The target is a DUF2116 family Zn-ribbon domain-containing protein from Bacteroidota.

Target sequence: MPSQTQPCKHCGRAVKGRTDKRFCNDGCRNQYHNLRNSCQNNYMRQVNHLLQKNRRILAALFIGASRNKTIVHQQLADQGYQFRYYTHETKTQDGPAKFCYEYGYLPLEGDVLLILHQPSVESTIFAG

Starting minibinder sequence: PPRSPEEEERLRREQFENLIFAIKYVFKRAIKKFLESGGGDIEELIAFLIRVTKRLVEIYLEQQ

The two are predicted to dock like this:
Amino acid sequence: MPSQTQPCKHCGRAVKGRTDKRFCNDGCRNQYHNLRNSCQNNYMRQVNHLLQKNRRILAALFIGASRNKTIVHQQLADQGYQFRYYTHETKTQDGPAKFCYEYGYLPLEGDVLLILHQPSVESTIFAG
Amino acid sequence: PPRSPEEEERLRREQFENLIFAIKYVFKRAIKKFLESGGGDIEELIAFLIRVTKRLVEIYLEQQ
């Protein structure tokens, strides 16, 4: 029996036709892409939730109008901070700082962190 | 709104206690690592502790 050279990406049935055909029909193609898009959206929401949680932890540690706060790495870890998730890094003269939105930290020597606040556009307007 | 004098003093005390906690943390970890490695150059350990303490004190003073 000639092998089905490639299965449909959605339903798994053998796909007849040109070697670059990956779906049985438009229905299978559409269902495949809809499922993939839904999974991607769910993942993005989960990541943003973790980023928002990280932001809240940093904001709470940056008490009141204080501009710079030092804390030990363990204090951040004990609060449930997720170190793998951040929105961006900013280079400083003392090394890279990692941010979750407008709050971040700069690692210092001795496993100590400097908590940073980088005002958002809205925060800058209200502060100014 | 502006902080009351009592709130300002409380904040200053909290920042100072945080400084002391961080210094103790750095000392404990660095001394532990030094001892676990079988010792080494005590002058390098002292230099490290002084350097980090100066940095932490500088940050504390900038908050004032």
């Amino acid at each position: 029996m000639p092998s089905q050279t490639q299965p449909c990406k959605h339903c798994g049935r053998a796909v007849k036709g040109r070697t670059d055909k990956r779906f049985c029909n438009d229905g299978c193609r559409n269902q495949y892409h809809n499922l993939r898009n839904s999974c991607q959206n769910n993942y993005m929401r989960q990541v943003n939730h973790l980023l928002q949680k990280n932001r809240r932890i940093l904001a709470a540690l940056f008490i009141g109008a204080s501009r710079n706060k030092t804390i030990v790495h363990q204090q951040l870890a004990d609060q449930g901070y997720q170190f793998r998730y951040y929105t961006h890094e900013t280079k400083t003269q003392d090394g890279p700082a990692k941010f979750c939105y407008e709050y971040g930290y700069l690692p210092l020597e001795g496993d100590v962190l400097l908590i940073l606040h980088q005002p958002s556009v809205e925060s800058t307007i209200f502060a100014g | 709104p502006p902080r009351s004098p009592e709130e300002e003093e409380r904040l200053r005390r909290e920042q100072f206690e945080n400084l002391i906690f961080a210094i103790k943390y750095v000392f404990k970890r660095a001394i532990k690592k030094f001892l676990e490695s079988g010792g080494g150059d005590i002058e390098e350990l002292i230099a490290f502790l002084i350097r980090v303490t100066k940095r932490l004190v500088e940050i504390y003073l900038e908050q004032q």

All structures and changes in binding described here were predicted computationally, and none was observed in an experiment.

## Variant 1: positions 25 and 51

Mutating the binder from Y to L at position 25 and R to M at position 51 made predicted binding far weaker. In the starting design, Y25 on the first helix lay against target V72, and R51 on the second formed a salt bridge with target E109. The variant could not be placed reliably on the target. Losing the aromatic ring, the positive charge or both may have been responsible.

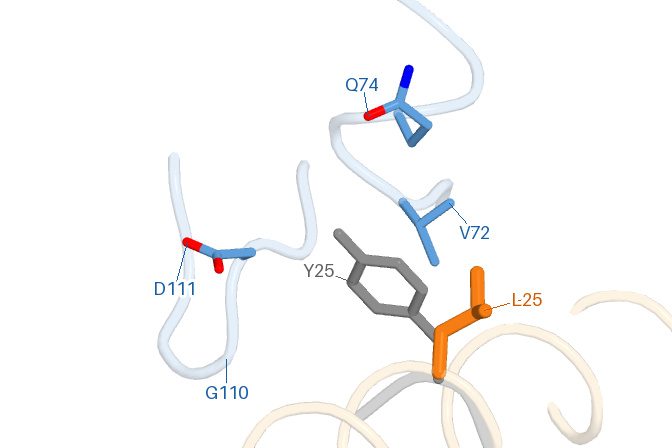
Y to L at position 25, overlaid on the earlier pose near target V72, with the old side chain gray, the new one orange and target residues blue. Each close-up shows one of several predicted models, with close polar atoms joined by dashes; a bond that most other predictions lack is treated as absent in the text.

## Variant 2: positions 59 and 63

With I to H at position 59 and Q to L at position 63, computed binding went down sharply. On the second helix, binder I59 had rested against target T70 and L114, while Q63 only grazed target N68, K69 and T70. No dependable pose emerged. Histidine may have been too polar for the first site, and leucine could not offer glutamine's side-chain hydrogen bonds at the second.

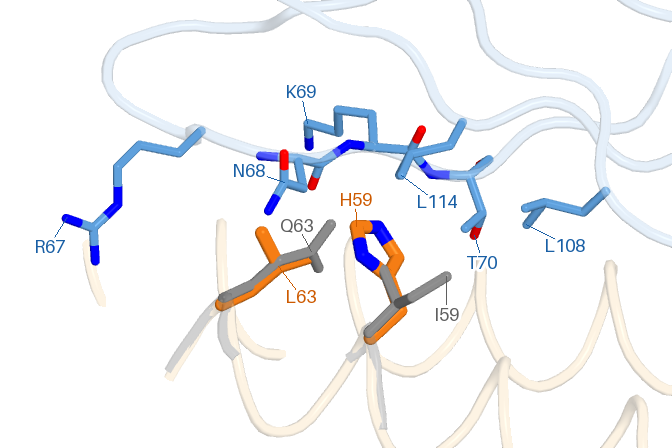
I to H at position 59 and Q to L at position 63, overlaid on the earlier pose near target K69, T70 and L114.

## Variant 3: positions 11 and 50

The combination of L to I at position 11 and I to E at position 50 outperformed the starting design in silico. Binder L11, on the first helix, had only brushed target S66, whereas I11 packed against both A65 and S66. Position 50 made no lasting contact in either form. A closer fit to this target loop was a plausible cause, although neither mutation was tested alone. Both were carried forward.

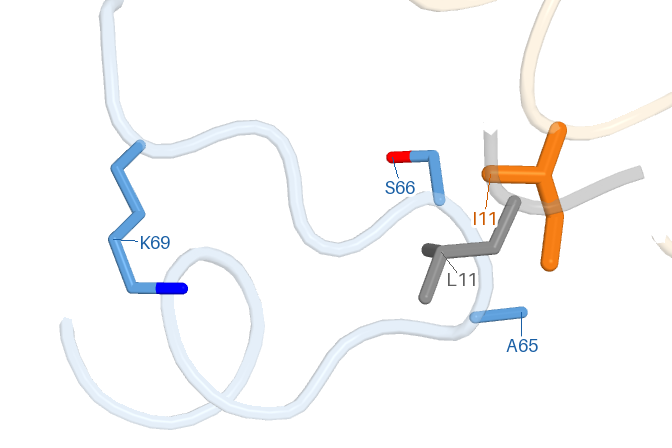
L to I at position 11, beside target A65 and S66.

## Variant 4: position 29

Changing R to N at position 29 made predicted binding stronger than in the best design so far. Binder R29, on the first helix, had formed a salt bridge with target D111, but N29 had no persistent contact. The contacts did not explain the gain, although they showed that this charge pair was dispensable. The mutation was kept.

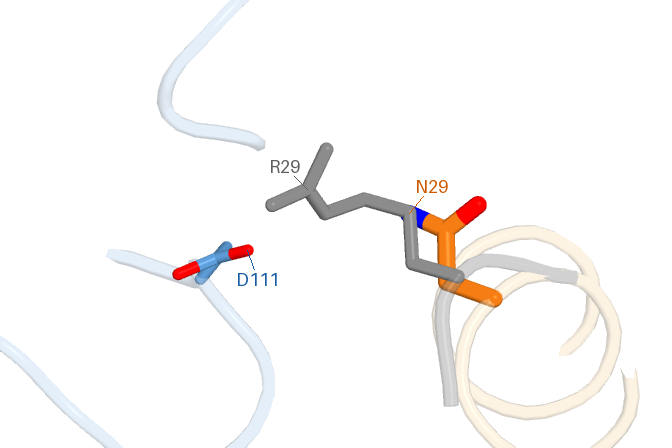
R to N at position 29, near target D111.

## Variant 5: positions 21 and 51

Together, F to I at position 21 and R to E at position 51 were expected to reduce affinity greatly. Binder F21 had lain against target V72 and Q75, and R51 had paired with target E109. The variant's placement was uncertain. Isoleucine offered less surface than the phenyl ring, and glutamate would probably repel E109, so either change could have contributed.

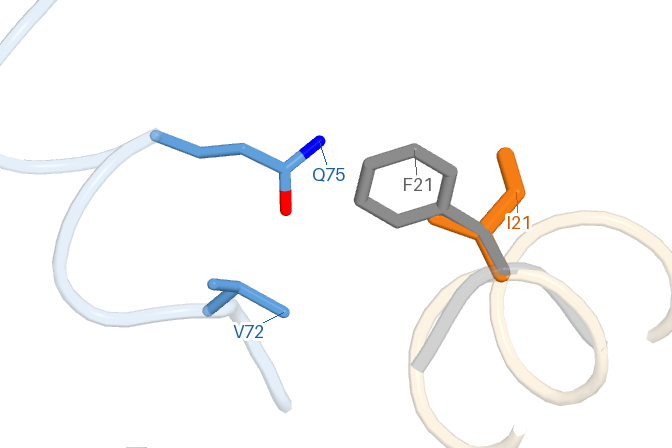
F to I at position 21, overlaid on the earlier pose near target V72 and Q75.

## Variant 6: positions 3 and 10

A variant carrying R to W at position 3 and R to L at position 10 underperformed the best design so far by a wide margin in silico. Binder R3, in the N-terminal loop, had touched the like-charged target R67. W3 packed against target A65 and R67, and binder E8 gained a salt bridge with R67, while position 10 lost only a faint contact with A65. These mostly favorable-looking changes left the decline unexplained.

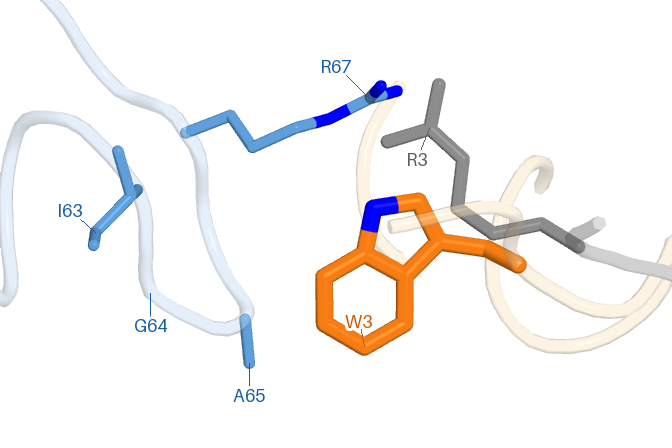
R to W at position 3, beside target A65 and R67.

## Variant 7: positions 14 and 26

Computed binding fell steeply after E to Y at position 14 and V to Y at position 26. On the first helix, binder E14 had skimmed target S66 and N68, and V26 had sat against target G110. No reliable complex was obtained. Because glycine lets a neighbor come close to the backbone, tyrosine may have been too large at position 26, though the other new ring could also have interfered.

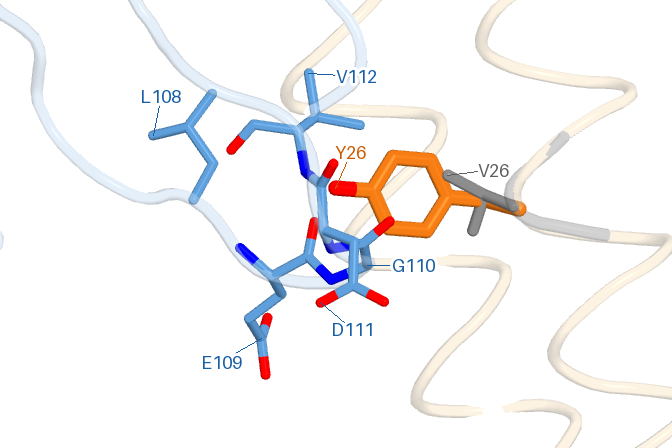
V to Y at position 26, overlaid on the earlier pose near target E109, G110 and D111.

## Variant 8: positions 10 and 25

Predicted binding was much weaker with R to Y at position 10 and Y to F at position 25. Binder F25 still met target V72, but Y10 lacked the marginal contact of R10 with target A65. The binder also shifted, and its Q63 lost a hydrogen bond to the backbone of target K69. Keeping a ring against V72 was thus insufficient here, but the loss could not be assigned to the missing hydroxyl alone.

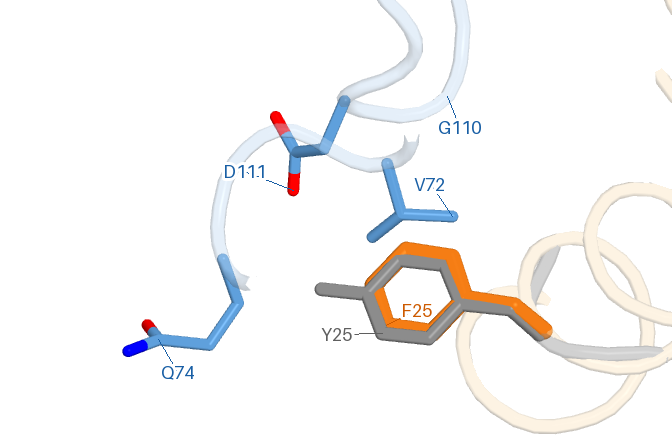
Y to F at position 25, beside target V72 and Q74.

## Variant 9: positions 14 and 25

Introducing E to T at position 14 and Y to H at position 25 was expected to reduce affinity substantially. Binder T14 packed against target S66, which E14 had only grazed, and H25 remained against target V72. However, binder N18 lost its hydrogen bonds to target T70, including the one to the backbone. Mutations on either side of N18 may have disturbed its alignment with this target strand.

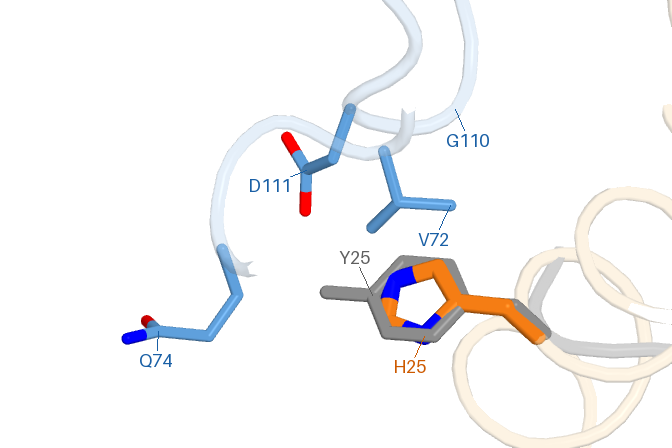
Y to H at position 25, beside target V72 and Q74.

## Variant 10: positions 25 and 51

The pairing of Y to R at position 25 and R to F at position 51 greatly underperformed in silico. The variant had no trustworthy pose. Arginine was probably a poor partner for the nonpolar target V72, and phenylalanine could not form a salt bridge with target E109. As in variant 1, the two effects could not be separated.

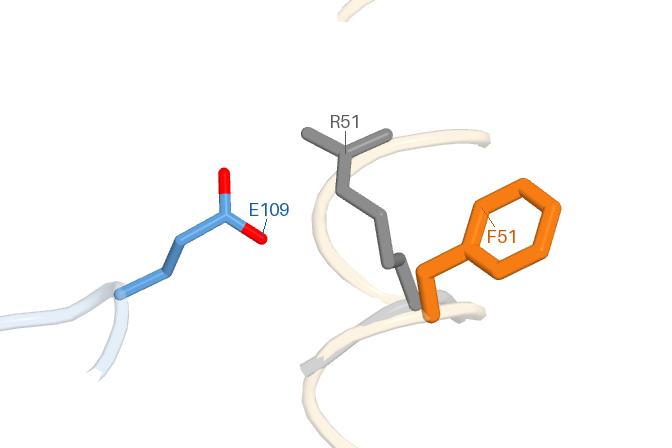
R to F at position 51, overlaid on the earlier pose near target E109.

## Variant 11: positions 3 and 21

When R to Y at position 3 accompanied F to L at position 21, computed binding dropped heavily. Binder Y3 stayed against target R67, and binder E8 again formed a salt bridge with that residue. L21, however, lost the contact of F21 with target V72 and scarcely reached target Q75. This suggested a need for the larger ring, although replacing R3 had also coincided with a large loss in variant 6.

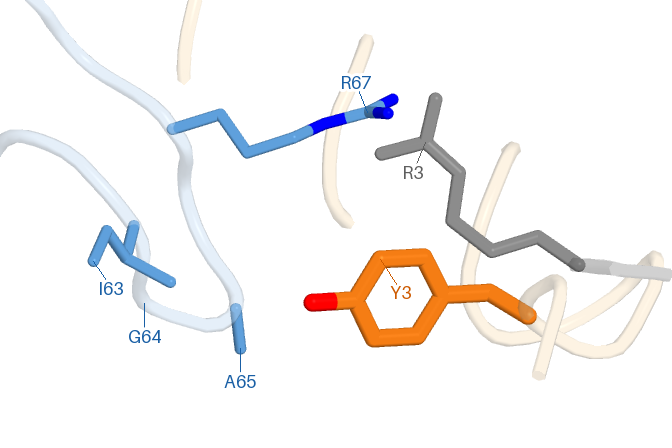
R to Y at position 3, beside target A65 and R67.

## Variant 12: positions 22 and 56

Predicted binding was weaker after A to V at position 22 and L to A at position 56. Binder A22 had just reached target V72, whereas V22 packed against target I71, V72 and V112. On the second helix, A56 lost the contact of L56 with V112. Binder F48 moved from target E109 to G110, and binder Q15 and Q63 lost hydrogen bonds to the backbones of target S66 and K69, respectively. This rearrangement may have outweighed the added nonpolar contact.

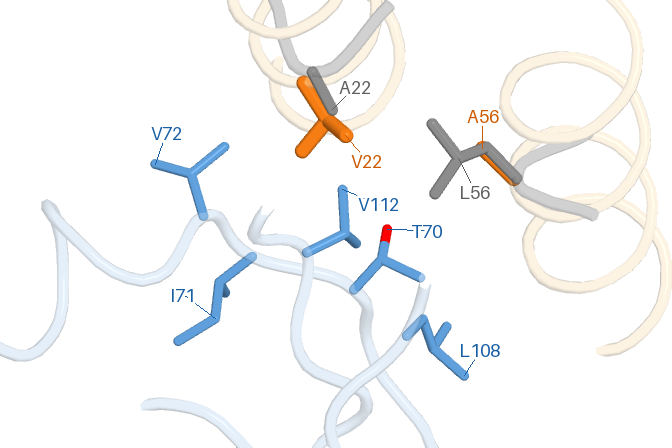
A to V at position 22 and L to A at position 56, near target I71, V72 and V112.

## Variant 13: positions 51 and 63

Combining R to M at position 51 with Q to E at position 63 sent computed binding far down. Binder R51 had paired with target E109, while Q63 had lain against target K69 and hydrogen-bonded to its backbone. The variant's position was unresolved. Methionine lacked the charge, and glutamate, although potentially attracted to lysine, lacked glutamine's hydrogen-bond donor, so either loss may have mattered.

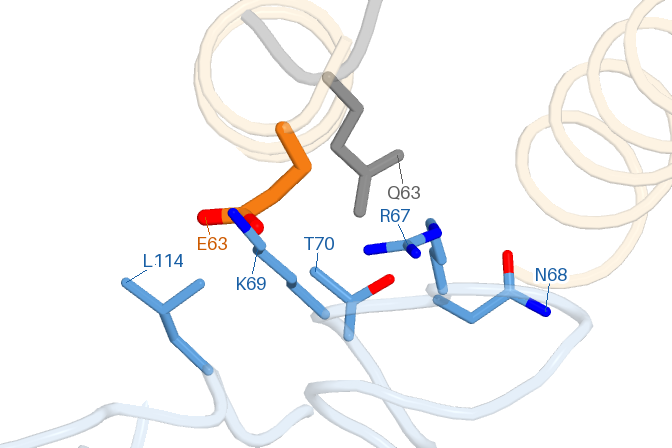
Q to E at position 63, overlaid on the earlier pose near target R67 and K69.

## Variant 14: position 11

Mutating I to V at position 11 left predicted binding essentially unchanged. Binder V11 touched target R67 where I11 had touched A65, and binder E8 gained a salt bridge with R67. The target loop apparently accommodated either beta-branched side chain. The best design so far retained I11.

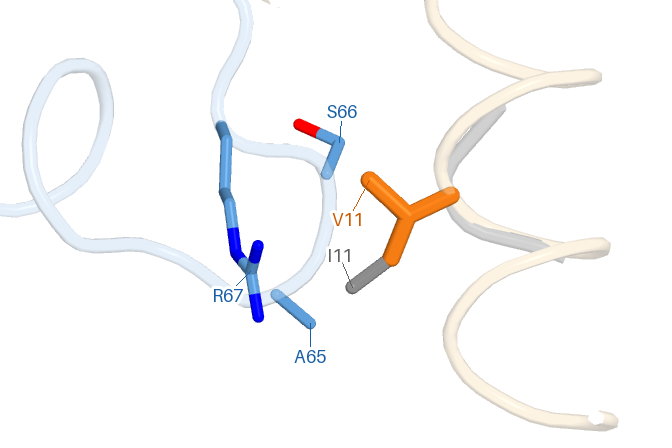
I to V at position 11, beside target A65, S66 and R67.

## Variant 15: positions 48 and 59

A large reduction in affinity was expected from F to H at position 48 together with I to F at position 59. Binder F48 had lain along target E109, and I59 against target T70 and L114. No convincing pose was found. Histidine offered a smaller, more polar ring at position 48, while phenylalanine may have crowded the site at position 59.

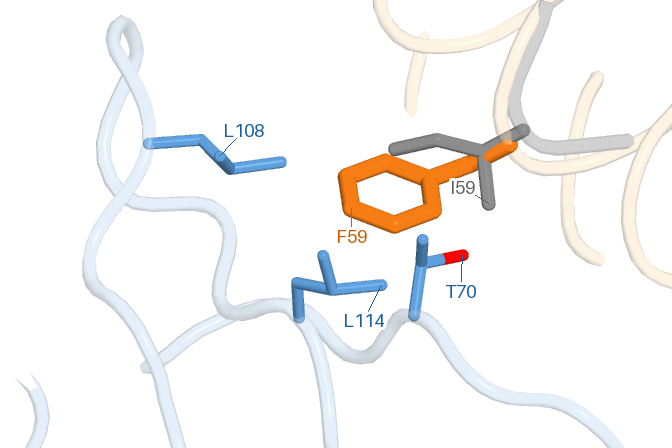
I to F at position 59, overlaid on the earlier pose near target T70, L108 and L114.

## Variant 16: position 59

On its own, I to Q at position 59 made predicted binding far weaker. The variant could not be positioned with confidence, and this single mutation isolated the importance of binder I59. Alongside the histidine and phenylalanine variants, it suggested that the surface formed by target T70 and L114 favored a compact aliphatic side chain over polar or aromatic ones.

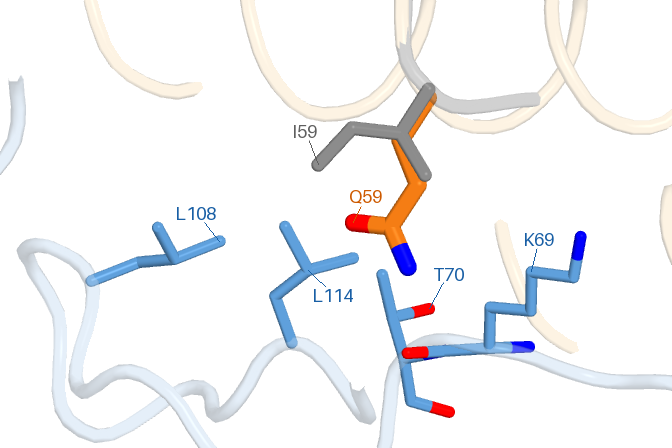
I to Q at position 59, overlaid on the earlier pose near target T70 and L114.

## Variant 17: positions 22 and 23

With A to V at position 22 and I to L at position 23, computed binding went up, and both mutations were kept. Binder V22 packed against target V112, while position 23 stayed out of steady contact. Binder E14 settled against target S66, and binder Q63 switched its hydrogen bond from the backbone of target K69 to that of R67. Binder F21 and L56 lost their contacts with target V72 and V112, respectively. The contrast with variant 12 suggested that shortening L56 had been costly there, although L23 may also have helped here.

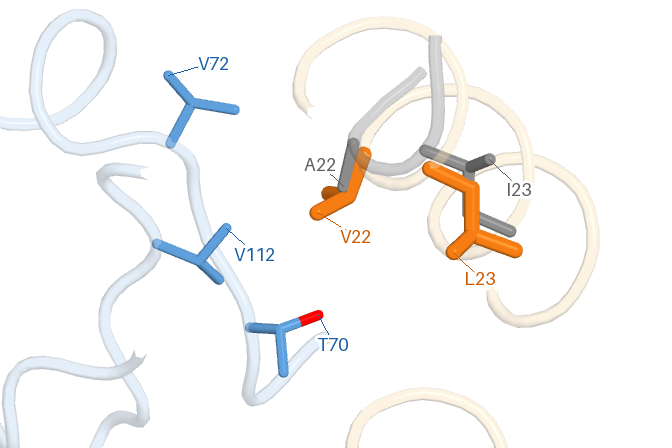
A to V at position 22 and I to L at position 23, near target T70, V72 and V112.

## The final design and the target's preferences

Variant 17 was the best design overall, with a confidently modelled interface and far stronger predicted binding than the starting design. It carried I11, V22, L23, N29 and E50.

Final sequence: PPRSPEEEERIRREQFENLIFVLKYVFKNAIKKFLESGGGDIEELIAFLERVTKRLVEIYLEQQ

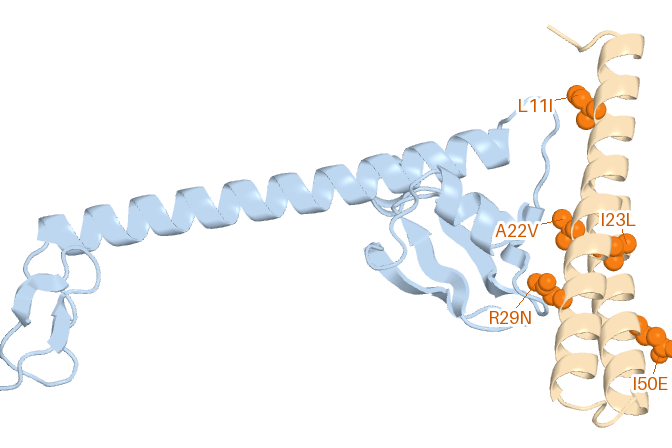
The final complex, with the target pale blue, the binder pale orange and side chains that differ from the start shown as orange spheres.

The predictions favored nonpolar packing along the target's strands. The clearest case was binder I59 against target T70 and L114, joined by V22 against target V112. The rings of binder Y25 and F21 covered target V72 and Q75, respectively, and the small binder V26 fitted against target G110.

Around this core, the predictions favored positive charges at binder R51 and R55, opposite target E109 and D94, with binder F48 and V52 also packing against E109. Amide side chains at binder Q15, N18 and Q63 suited hydrogen bonding to target S66, T70 and R67, respectively, largely through the backbone. Isoleucine or valine served at binder position 11, beside the target loop from A65 to R67.

The predictions argued most directly against a polar residue at binder position 59. Evidence from paired mutations also counseled against replacing F21, Y25, F48, R51 or Q63, enlarging V26, shortening L56, or exchanging R3 or R10 for bulky uncharged residues. Salt bridges alone were a poor guide: removing the one to target D111 improved computed binding, and gaining one to target R67 never accompanied an improvement.